Researcher: The target is a bacterial cyclophilin-like domain-containing protein: MDIRVTLDGRAVEADVNDSPAARDLATLLPLTLELRDFDGTERIGYPPRELTTEGAPAPVAARVGDIAYYVPWGNLALFHRDGPSASADLLVLGHIDAAPDRLAGAGRITIEAAS

The starting nanobody, numbered sequentially along its chain, is: QVQLVESGGGLVQPGGSLRLSCAASGSVFNIILMGWYRQAPGEQRESVASMTIDGITNYADSVKGRFTISRDNAKNTVALQMNSLKPEDTAVYYCHALQELTTEIGQYWGQGTQVTVSS

Structure prediction before any mutation:
């Protein structure tokens, strides 16, 4: 599914993968989240409901630019530094291709379906 | 600053029940999530249950159906009802909270309360 993402009102290149959780996120679009820093590594915001964990692929480590879902807290995370080792609790949903400073400073993300 | 104080731990036989409570005090505005973690000797700390301010819950698979989290937003308290306890539930249980600040998320932990399930 093609998406359109803005950070603080300015467009960035981004994609979502085909995981069940990423498809579940797509049902919530258009989505606007206020972002807050966590631990100096990620910007987090809370979607209006939890995402599915059924059928999740093998876990992968989060890397700079990844957008992920953290199951225990129910938040989306935008990584501006490399994240933790692979864990079943962290579902990578896609990737945002933006400069690290742009990611680290993001206060608001908007995600829309492109068509 | 938020301080979390747990109570309710103890020794119980397999199949028994305990209720843990945690009260948040200090600057207790915008506590967007409260929950419980546990850590057994030699293990990593793991999430047990959580509840957002809007009532959305998450439970570890190992406790689903046996544990129930509840939250009083007005008093900033969270409780964990633990039924059908097993020896595998033996751990130190930590209260956990997230606070939404203007630009960041604050994270707070209690000191922990011991739960021991043994005959």
């Amino acid at each position: 599914m093609d998406i359109r993402v803005t950070l603080d009102g300015r467009a960035v290149e981004a994609d979502v993968n085909d995981s069940p959780a990423a498809r579940d996120l797509a049902t919530l679009l258009p989505l606007t989240l206020e972002l807050r820093d966590f631990d100096g590594t990620e910007r987090i915001g809370y979607p209006p409901r939890e995402l599915t964990t059924e059928g999740a692929p093998a876990p992968v480590a989060a890397r700079v630019g990844d957008i992920a879902y953290y199951v225990p807290w129910g938040n989306l995370a935008l990584f501006h530094r490399d994240g933790p080792s692979a864990s079943a609790d962290l579902l990578v949903l896609g990737h945002i291709d933006a400069a690290p400073d742009r990611l680290a400073g993001a206060g608001r993300i908007t995600i829309e379906a492109a068509s | 600053q938020v301080q979390l104080v747990e109570s309710g731990g103890g020794l119980v036989q397999p199949g028994g029940s305990l209720r843990l409570s945690c009260a948040a005090s200090g600057s207790v505005f915008n506590i967007i999530l409260m929950g419980w973690y546990r850590q057994a000797p030699g293990e990593q700390r793991e999430s047990v249950a959580s509840m957002t301010i809007d009532g959305i819950t998450n439970y570890a698979d190992s406790v689903k159906g046996r544990f129930t989290i509840s939250r009083d937003n007005a008093k900033n308290t969270v409780a964990l009802q633990m039924n059908s306890l097993k020896p595998e539930d033996t751990a130190v249980y930590y209260c956990h909270a997230l606070q939404e600040l203007t630009t960041e998320i604050g994270q707070y932990w209690g000191q922990g309360t011991q739960v021991t399930v043994s005959s």

Modeller: All structures and binding changes here are computational predictions, not measurements.

Researcher: The first candidate is Gln107Ile in the binder's CDR3, where glutamine rests against target Phe38 and Trp73. Does predicted binding improve on the starting design?

Modeller: No, it declines sharply, and no reliable bound arrangement emerges. Isoleucine might seem suited to aromatic neighbours, but it branches close to the backbone and may fit poorly where the slimmer glutamine lies.

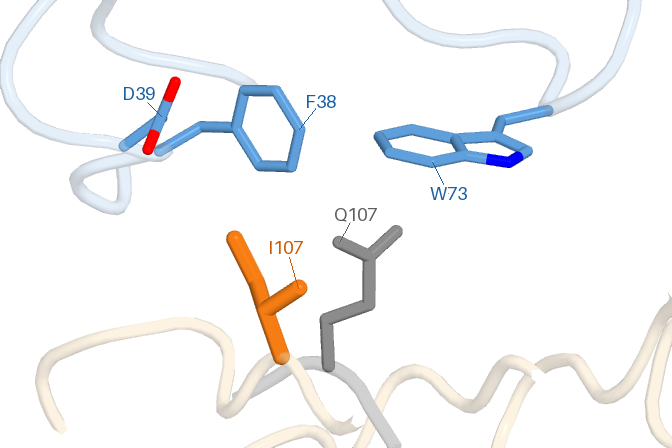
Gln107Ile near target Phe38, Asp39 and Trp73, with the old side chain gray, the new one orange and target residues blue. In every panel, a dashed line is a polar contact in that particular model; the description keeps to bonds found in a majority of the models.

Researcher: The binder's Ile32, in CDR1, touches target Tyr46. Would Ile32Val bind more weakly or more strongly?

Modeller: Probably neither; the predictions are roughly equal. The shorter valine has no consistent target contact, and binder Thr102 loses its backbone hydrogen bond to target Arg36. Neither contact seems essential, and the starting sequence remains the working design.

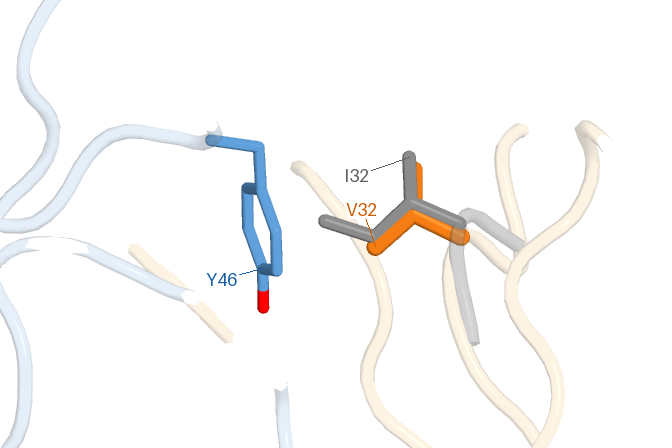
Ile32Val beside target Tyr46.

Researcher: In CDR3, binder Ile105 lies against target Arg36, Phe38 and Ile44, and its backbone hydrogen-bonds to that of target Asp37. Is Ile105Asp expected to bind better or worse?

Modeller: Much worse; the model cannot place it with confidence. Aspartate probably takes away nonpolar packing while putting a charge where it is hard to hydrate, even with the target's arginine nearby.

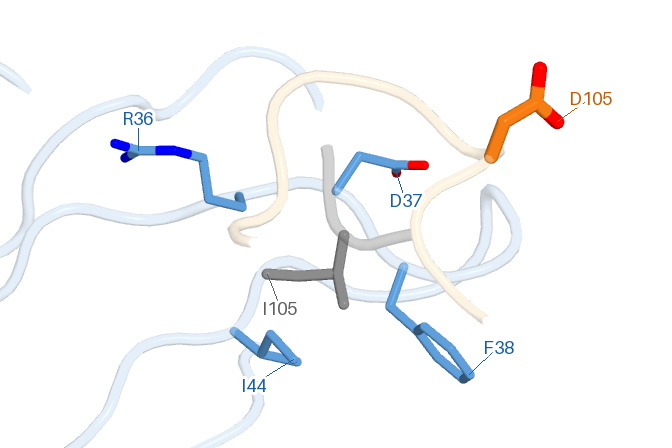
Ile105Asp laid onto the earlier pose, with target Arg36, Asp37, Phe38 and Ile44.

Researcher: Next is Asn58Phe with Thr102Glu. Binder Asn58, in CDR2, touches target Val71 and hydrogen-bonds to its backbone, while Thr102 bonds through its own backbone to target Arg36. Does the pair help or harm?

Modeller: It helps predicted binding greatly and becomes the working design. Phe58 gives up the hydrogen bond but covers target Val71 and Pro72, while Glu102 only grazes Arg36. A ring against that nonpolar helical patch is a plausible cause, though this candidate cannot separate the mutations.

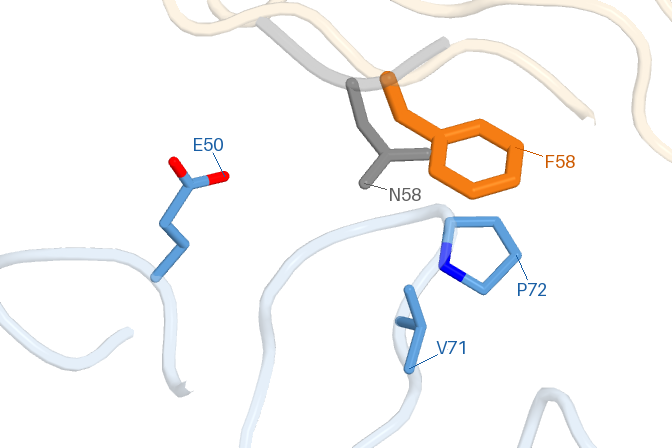
Asn58Phe with target Glu50, Val71 and Pro72.

Researcher: The binder's Glu104, in CDR3, touches target Asp37, bringing two negative charges together. Evaluate Glu104Asp: better binder, worse binder, or equivalent?

Modeller: Equivalent, by prediction, so Glu104 stays. Aspartate still touches Asp37, with the charges no longer so close. That repulsion may cost little, perhaps because water screens it.

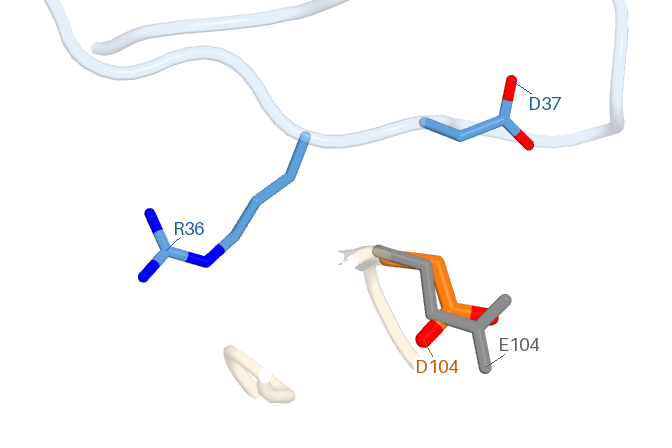
Glu104Asp near target Arg36 and Asp37.

Researcher: Binder Ile56, in CDR2, only brushes the target's Glu50. Does Ile56Trp improve binding over the working design?

Modeller: Yes, predicted binding improves, and Trp56 is carried forward. It hydrogen-bonds to target Glu50 and lies against that residue, Pro72, Trp73 and Gly74. The broad indole likely reaches surface that isoleucine leaves uncovered.

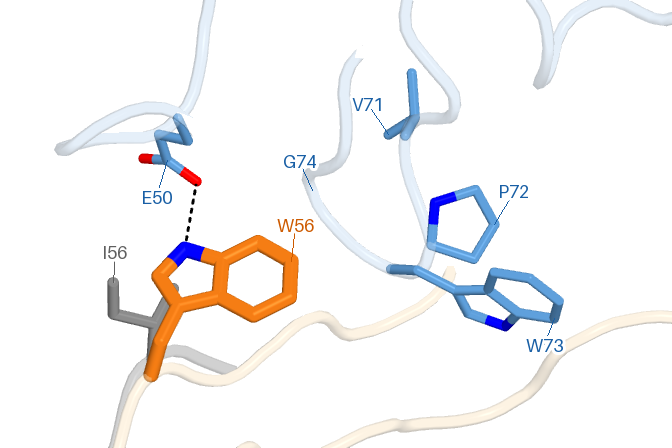
Ile56Trp with target Glu50, Val71, Pro72, Trp73 and Gly74.

Researcher: Binder Phe58 now covers target Val71 and Pro72. Would Phe58Leu be weaker or stronger?

Modeller: Far weaker, most likely, with no trustworthy pose. Leucine is also hydrophobic, so that property alone seems insufficient. The flat face of a ring may match target Pro72 better than a branched chain does.

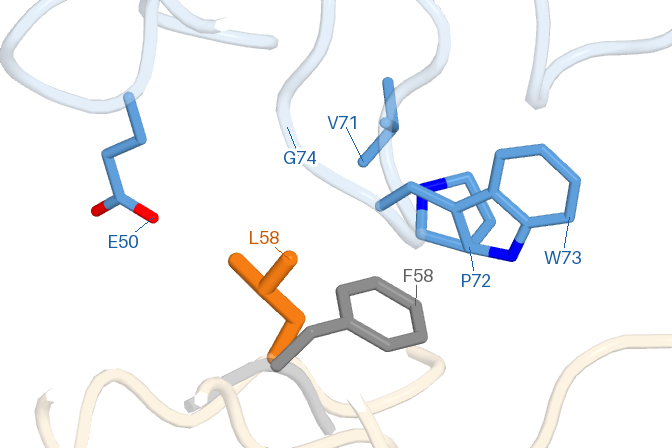
Phe58Leu near target Glu50 and the stretch from Val71 to Gly74.

Researcher: In CDR3, binder Leu101 makes a backbone hydrogen bond to target Arg36. If I order Leu101Phe, should I expect better or worse binding?

Modeller: Better; modelled binding improves, and Phe101 joins the working design. It keeps the same hydrogen bond and adds nothing else, so the contacts do not explain the gain. An effect on loop shape is possible.

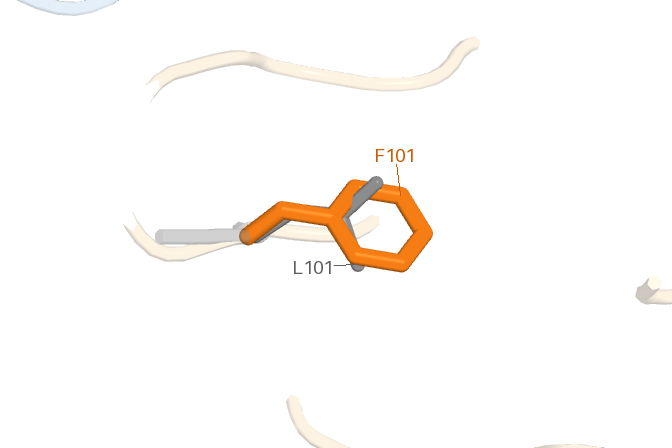
Leu101Phe, with no target residue close enough to be drawn.

Researcher: Binder Leu98, also in CDR3, sits against target Trp73. Tell me plainly whether Leu98Pro helps or harms.

Modeller: It harms predicted binding severely, leaving no dependable complex. Proline lacks leucine's reach, restricts the backbone and has no amide hydrogen, so it could both loosen the packing and distort the loop.

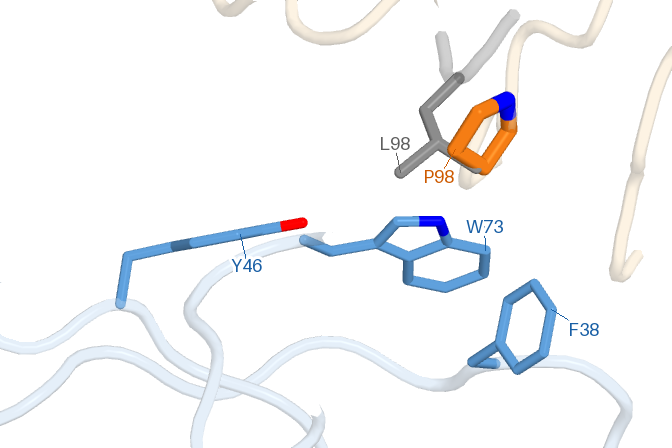
Leu98Pro laid onto the earlier pose, with target Phe38, Tyr46 and Trp73.

Researcher: Evaluate Phe101Ile with Glu104Asp. Binder Phe101 has its backbone bond to target Arg36, and Glu104 touches target Asp37. Better, worse, or equivalent?

Modeller: A worse binder, in the model. Ile101 has no lasting target contact, and Asp104 sits close to the like charge of Asp37. Since Glu104Asp alone makes little difference in an earlier design, I suspect Phe101Ile, whose branching may disturb the backbone bond. Neither is kept.

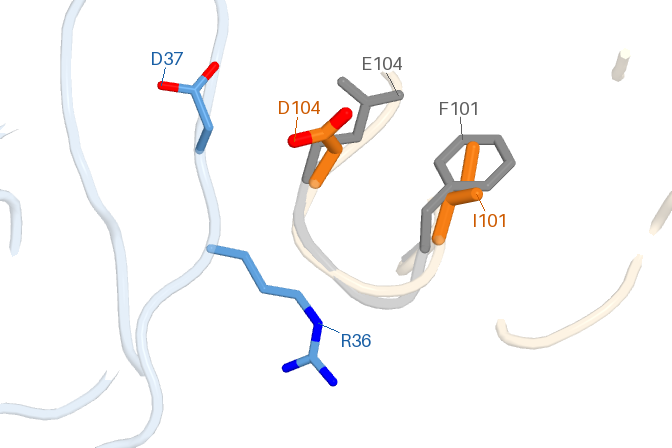
Phe101Ile and Glu104Asp with target Arg36 and Asp37.

Researcher: Now Phe58Arg with Ile105Pro. Binder Phe58 covers target Val71 and Pro72, while Ile105 meets target Arg36, Phe38 and Ile44 and pairs with the Asp37 backbone. Does binding improve?

Modeller: No, it is predicted to decline steeply, without a convincing pose. Arginine brings charge to a nonpolar patch, and proline cannot donate a backbone hydrogen bond to the target strand. Either could be responsible.

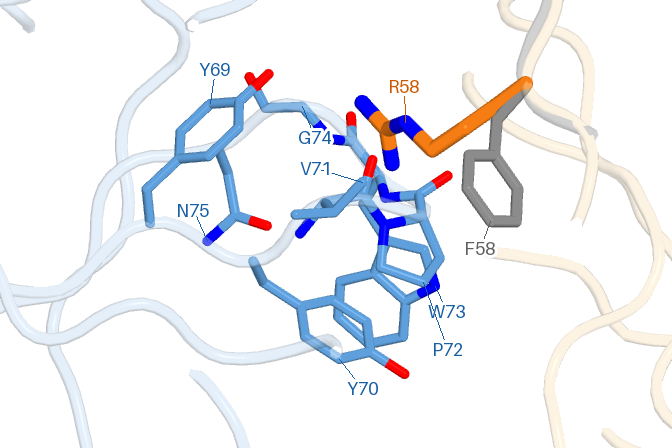
Phe58Arg laid onto the earlier pose, with the target stretch from Tyr69 to Asn75.

Researcher: Take Leu98Phe with Ile105Thr, replacing the binder's leucine against target Trp73 and its isoleucine against target Arg36, Phe38 and Ile44. Weaker or stronger?

Modeller: Much weaker, most likely; the binding mode becomes uncertain. Phenylalanine may crowd Trp73, while threonine keeps isoleucine's branching but is smaller and more polar. Their effects cannot be told apart here.

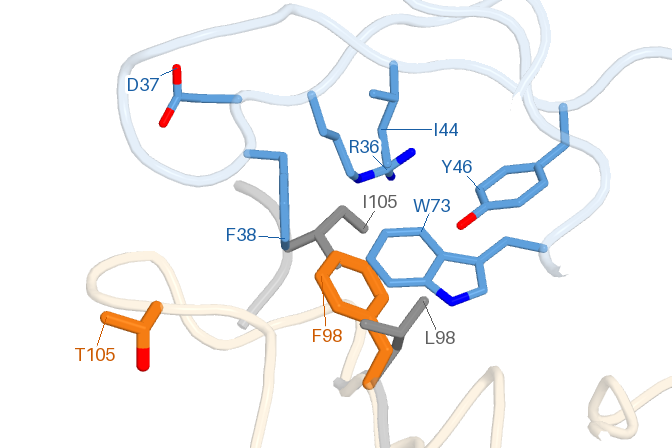
Leu98Phe and Ile105Thr laid onto the earlier pose, with target Arg36, Phe38, Ile44 and Trp73.

Researcher: What about Glu104Arg with Ile105Trp? Binder Glu104 adjoins target Asp37, and Ile105 occupies that same Arg36, Phe38 and Ile44 patch. Is binding better or worse?

Modeller: Worse; computed binding drops a long way. Arg104 hardly reaches target Arg36 or Asp37, so charge reversal yields no salt bridge. Trp105 keeps isoleucine's contacts and adds target Tyr46, which binder Leu98 now touches too, but the pose shifts. The indole may be too bulky, gaining contacts at the expense of overall fit, though the arginine could contribute.

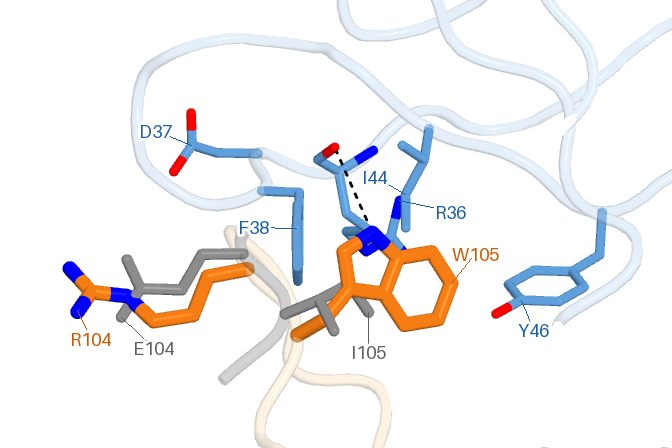
Glu104Arg and Ile105Trp with target Arg36, Asp37, Phe38, Ile44 and Tyr46.

Researcher: Consider Leu98Ile with Ile105Val, again at the binder positions facing target Trp73 and the patch around target Phe38. Do they help or harm?

Modeller: They harm predicted binding, though less than the other substitutions at these positions. Both residues keep the same partners, including the backbone pairing with target Asp37, so the contacts offer no clear explanation. Moving a branch or removing a methyl group may loosen a close fit.

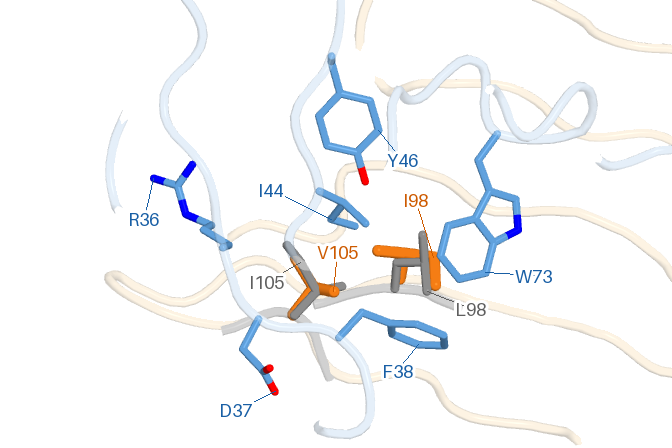
Leu98Ile and Ile105Val with target Arg36, Asp37, Phe38, Ile44 and Trp73.

Researcher: Evaluate Phe58Asn, which restores the binder's original residue in place of the ring on target Val71 and Pro72.

Modeller: A worse binder, by prediction. Asn58 touches both residues but does not recover its hydrogen bond. With binder Glu102 still present, this shows the phenylalanine contributing in its own right. Asparagine does less damage than leucine, again suggesting that shape matters beyond hydrophobicity.

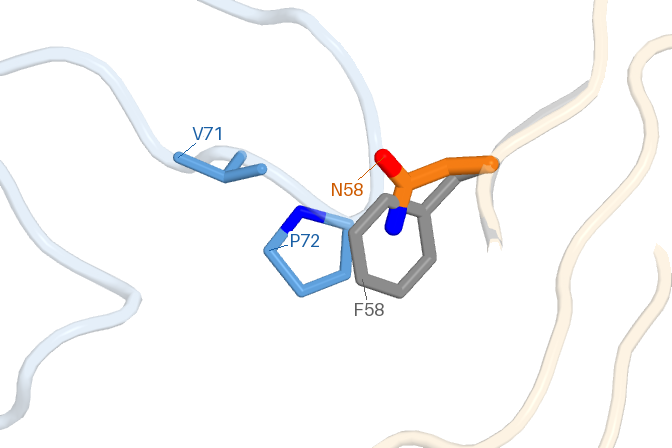
Phe58Asn with target Val71 and Pro72.

Researcher: The next candidate combines Trp56Gln and Phe58Leu. Binder Trp56 lies against target Glu50, Pro72, Trp73 and Gly74, and Phe58 against Val71 and Pro72. Is predicted binding improved?

Modeller: No, it falls heavily, and no credible pose remains. Both rings over target Pro72 are gone. Phe58Leu is already very damaging alone, so this says little about glutamine at binder position 56.

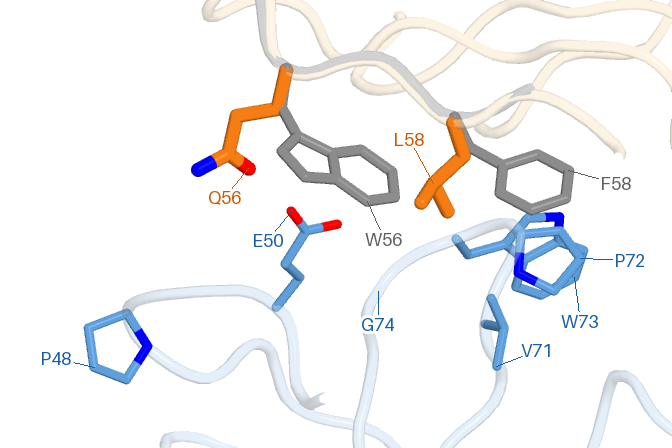
Trp56Gln and Phe58Leu laid onto the earlier pose, with target Glu50 and Val71 through Gly74.

Researcher: The binder's Ser50, in CDR2, hydrogen-bonds to the backbone of target Pro72. Would Ser50Glu be weaker or stronger?

Modeller: Weaker, most likely. Glutamate presses against target Pro72 and Trp73, but the hydrogen bond disappears. Proline's backbone carbonyl needs a donor, which serine supplies and a charged glutamate cannot. Placing charge against those rings probably adds a cost.

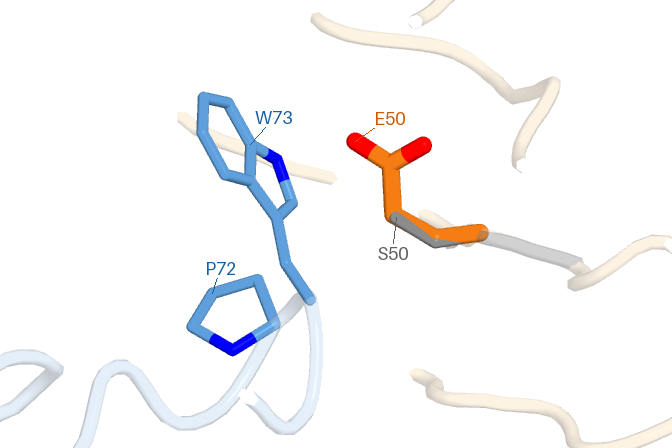
Ser50Glu with target Pro72 and Trp73.

Researcher: Binder Glu104 still sits against the like-charged target Asp37. Should Glu104Tyr bind better or worse?

Modeller: Neither; the prediction is about the same, and the working design stands. Tyrosine touches Asp37 and removes the charge pairing without benefit, suggesting that this side chain matters little.

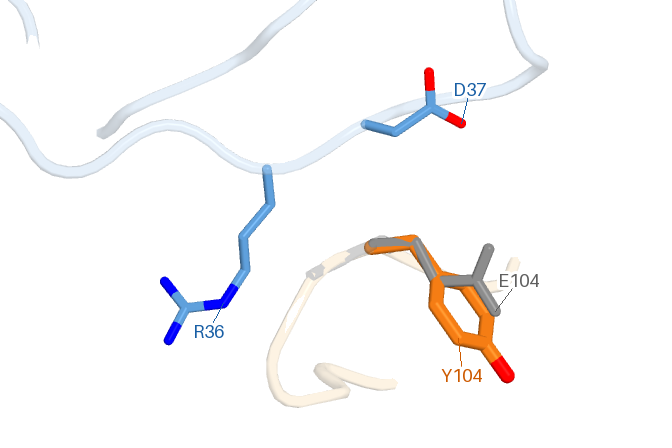
Glu104Tyr near target Arg36 and Asp37.

Researcher: Which design is best overall?

Modeller: The one carrying Ile56Trp, Asn58Phe, Leu101Phe and Thr102Glu, which has a confidently modelled interface and is predicted to bind far better than the start: QVQLVESGGGLVQPGGSLRLSCAASGSVFNIILMGWYRQAPGEQRESVASMTIDGWTFYADSVKGRFTISRDNAKNTVALQMNSLKPEDTAVYYCHALQEFETEIGQYWGQGTQVTVSS

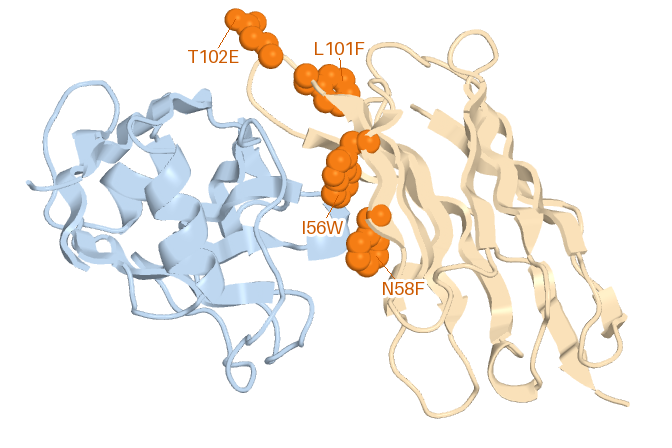
The whole final complex, with the target pale blue, the binder pale orange and side chains that differ from the start as orange spheres.

Researcher: What does this target want from a binder?

Modeller: The predictions favor covering two areas. Around the target's helical Val71, Pro72 and Trp73, they favor aromatic rings at binder positions 56 and 58 and a small hydrogen-bond donor at 50. Trp56 keeps its packing in the final model but not its hydrogen bond, so coverage probably matters more. Binder Leu98 and Gln107 are preferred against target Trp73, which binder Leu33, Tyr37 and His96 also contact, though those three are untested.

Along the target strand from Arg36 to Phe38, the predictions favor a CDR3 that hydrogen-bonds through its backbone at positions 101, 102, 103 and 105, with isoleucine at 105 against target Phe38 and Ile44. Phenylalanine is preferred at binder 101 for unclear reasons. Binder Glu100 forms a salt bridge with target Arg36, but neither its contribution nor that of Glu102 is isolated.

Binder position 104 tolerates aspartate or tyrosine, and 32 tolerates valine. The predictions argue against proline at 98, charge at 50 or 105, leucine at 58 and isoleucine at 107. Every candidate that alters Leu98 or Ile105 loses predicted binding, even with conservative replacements, so those two are best left in place.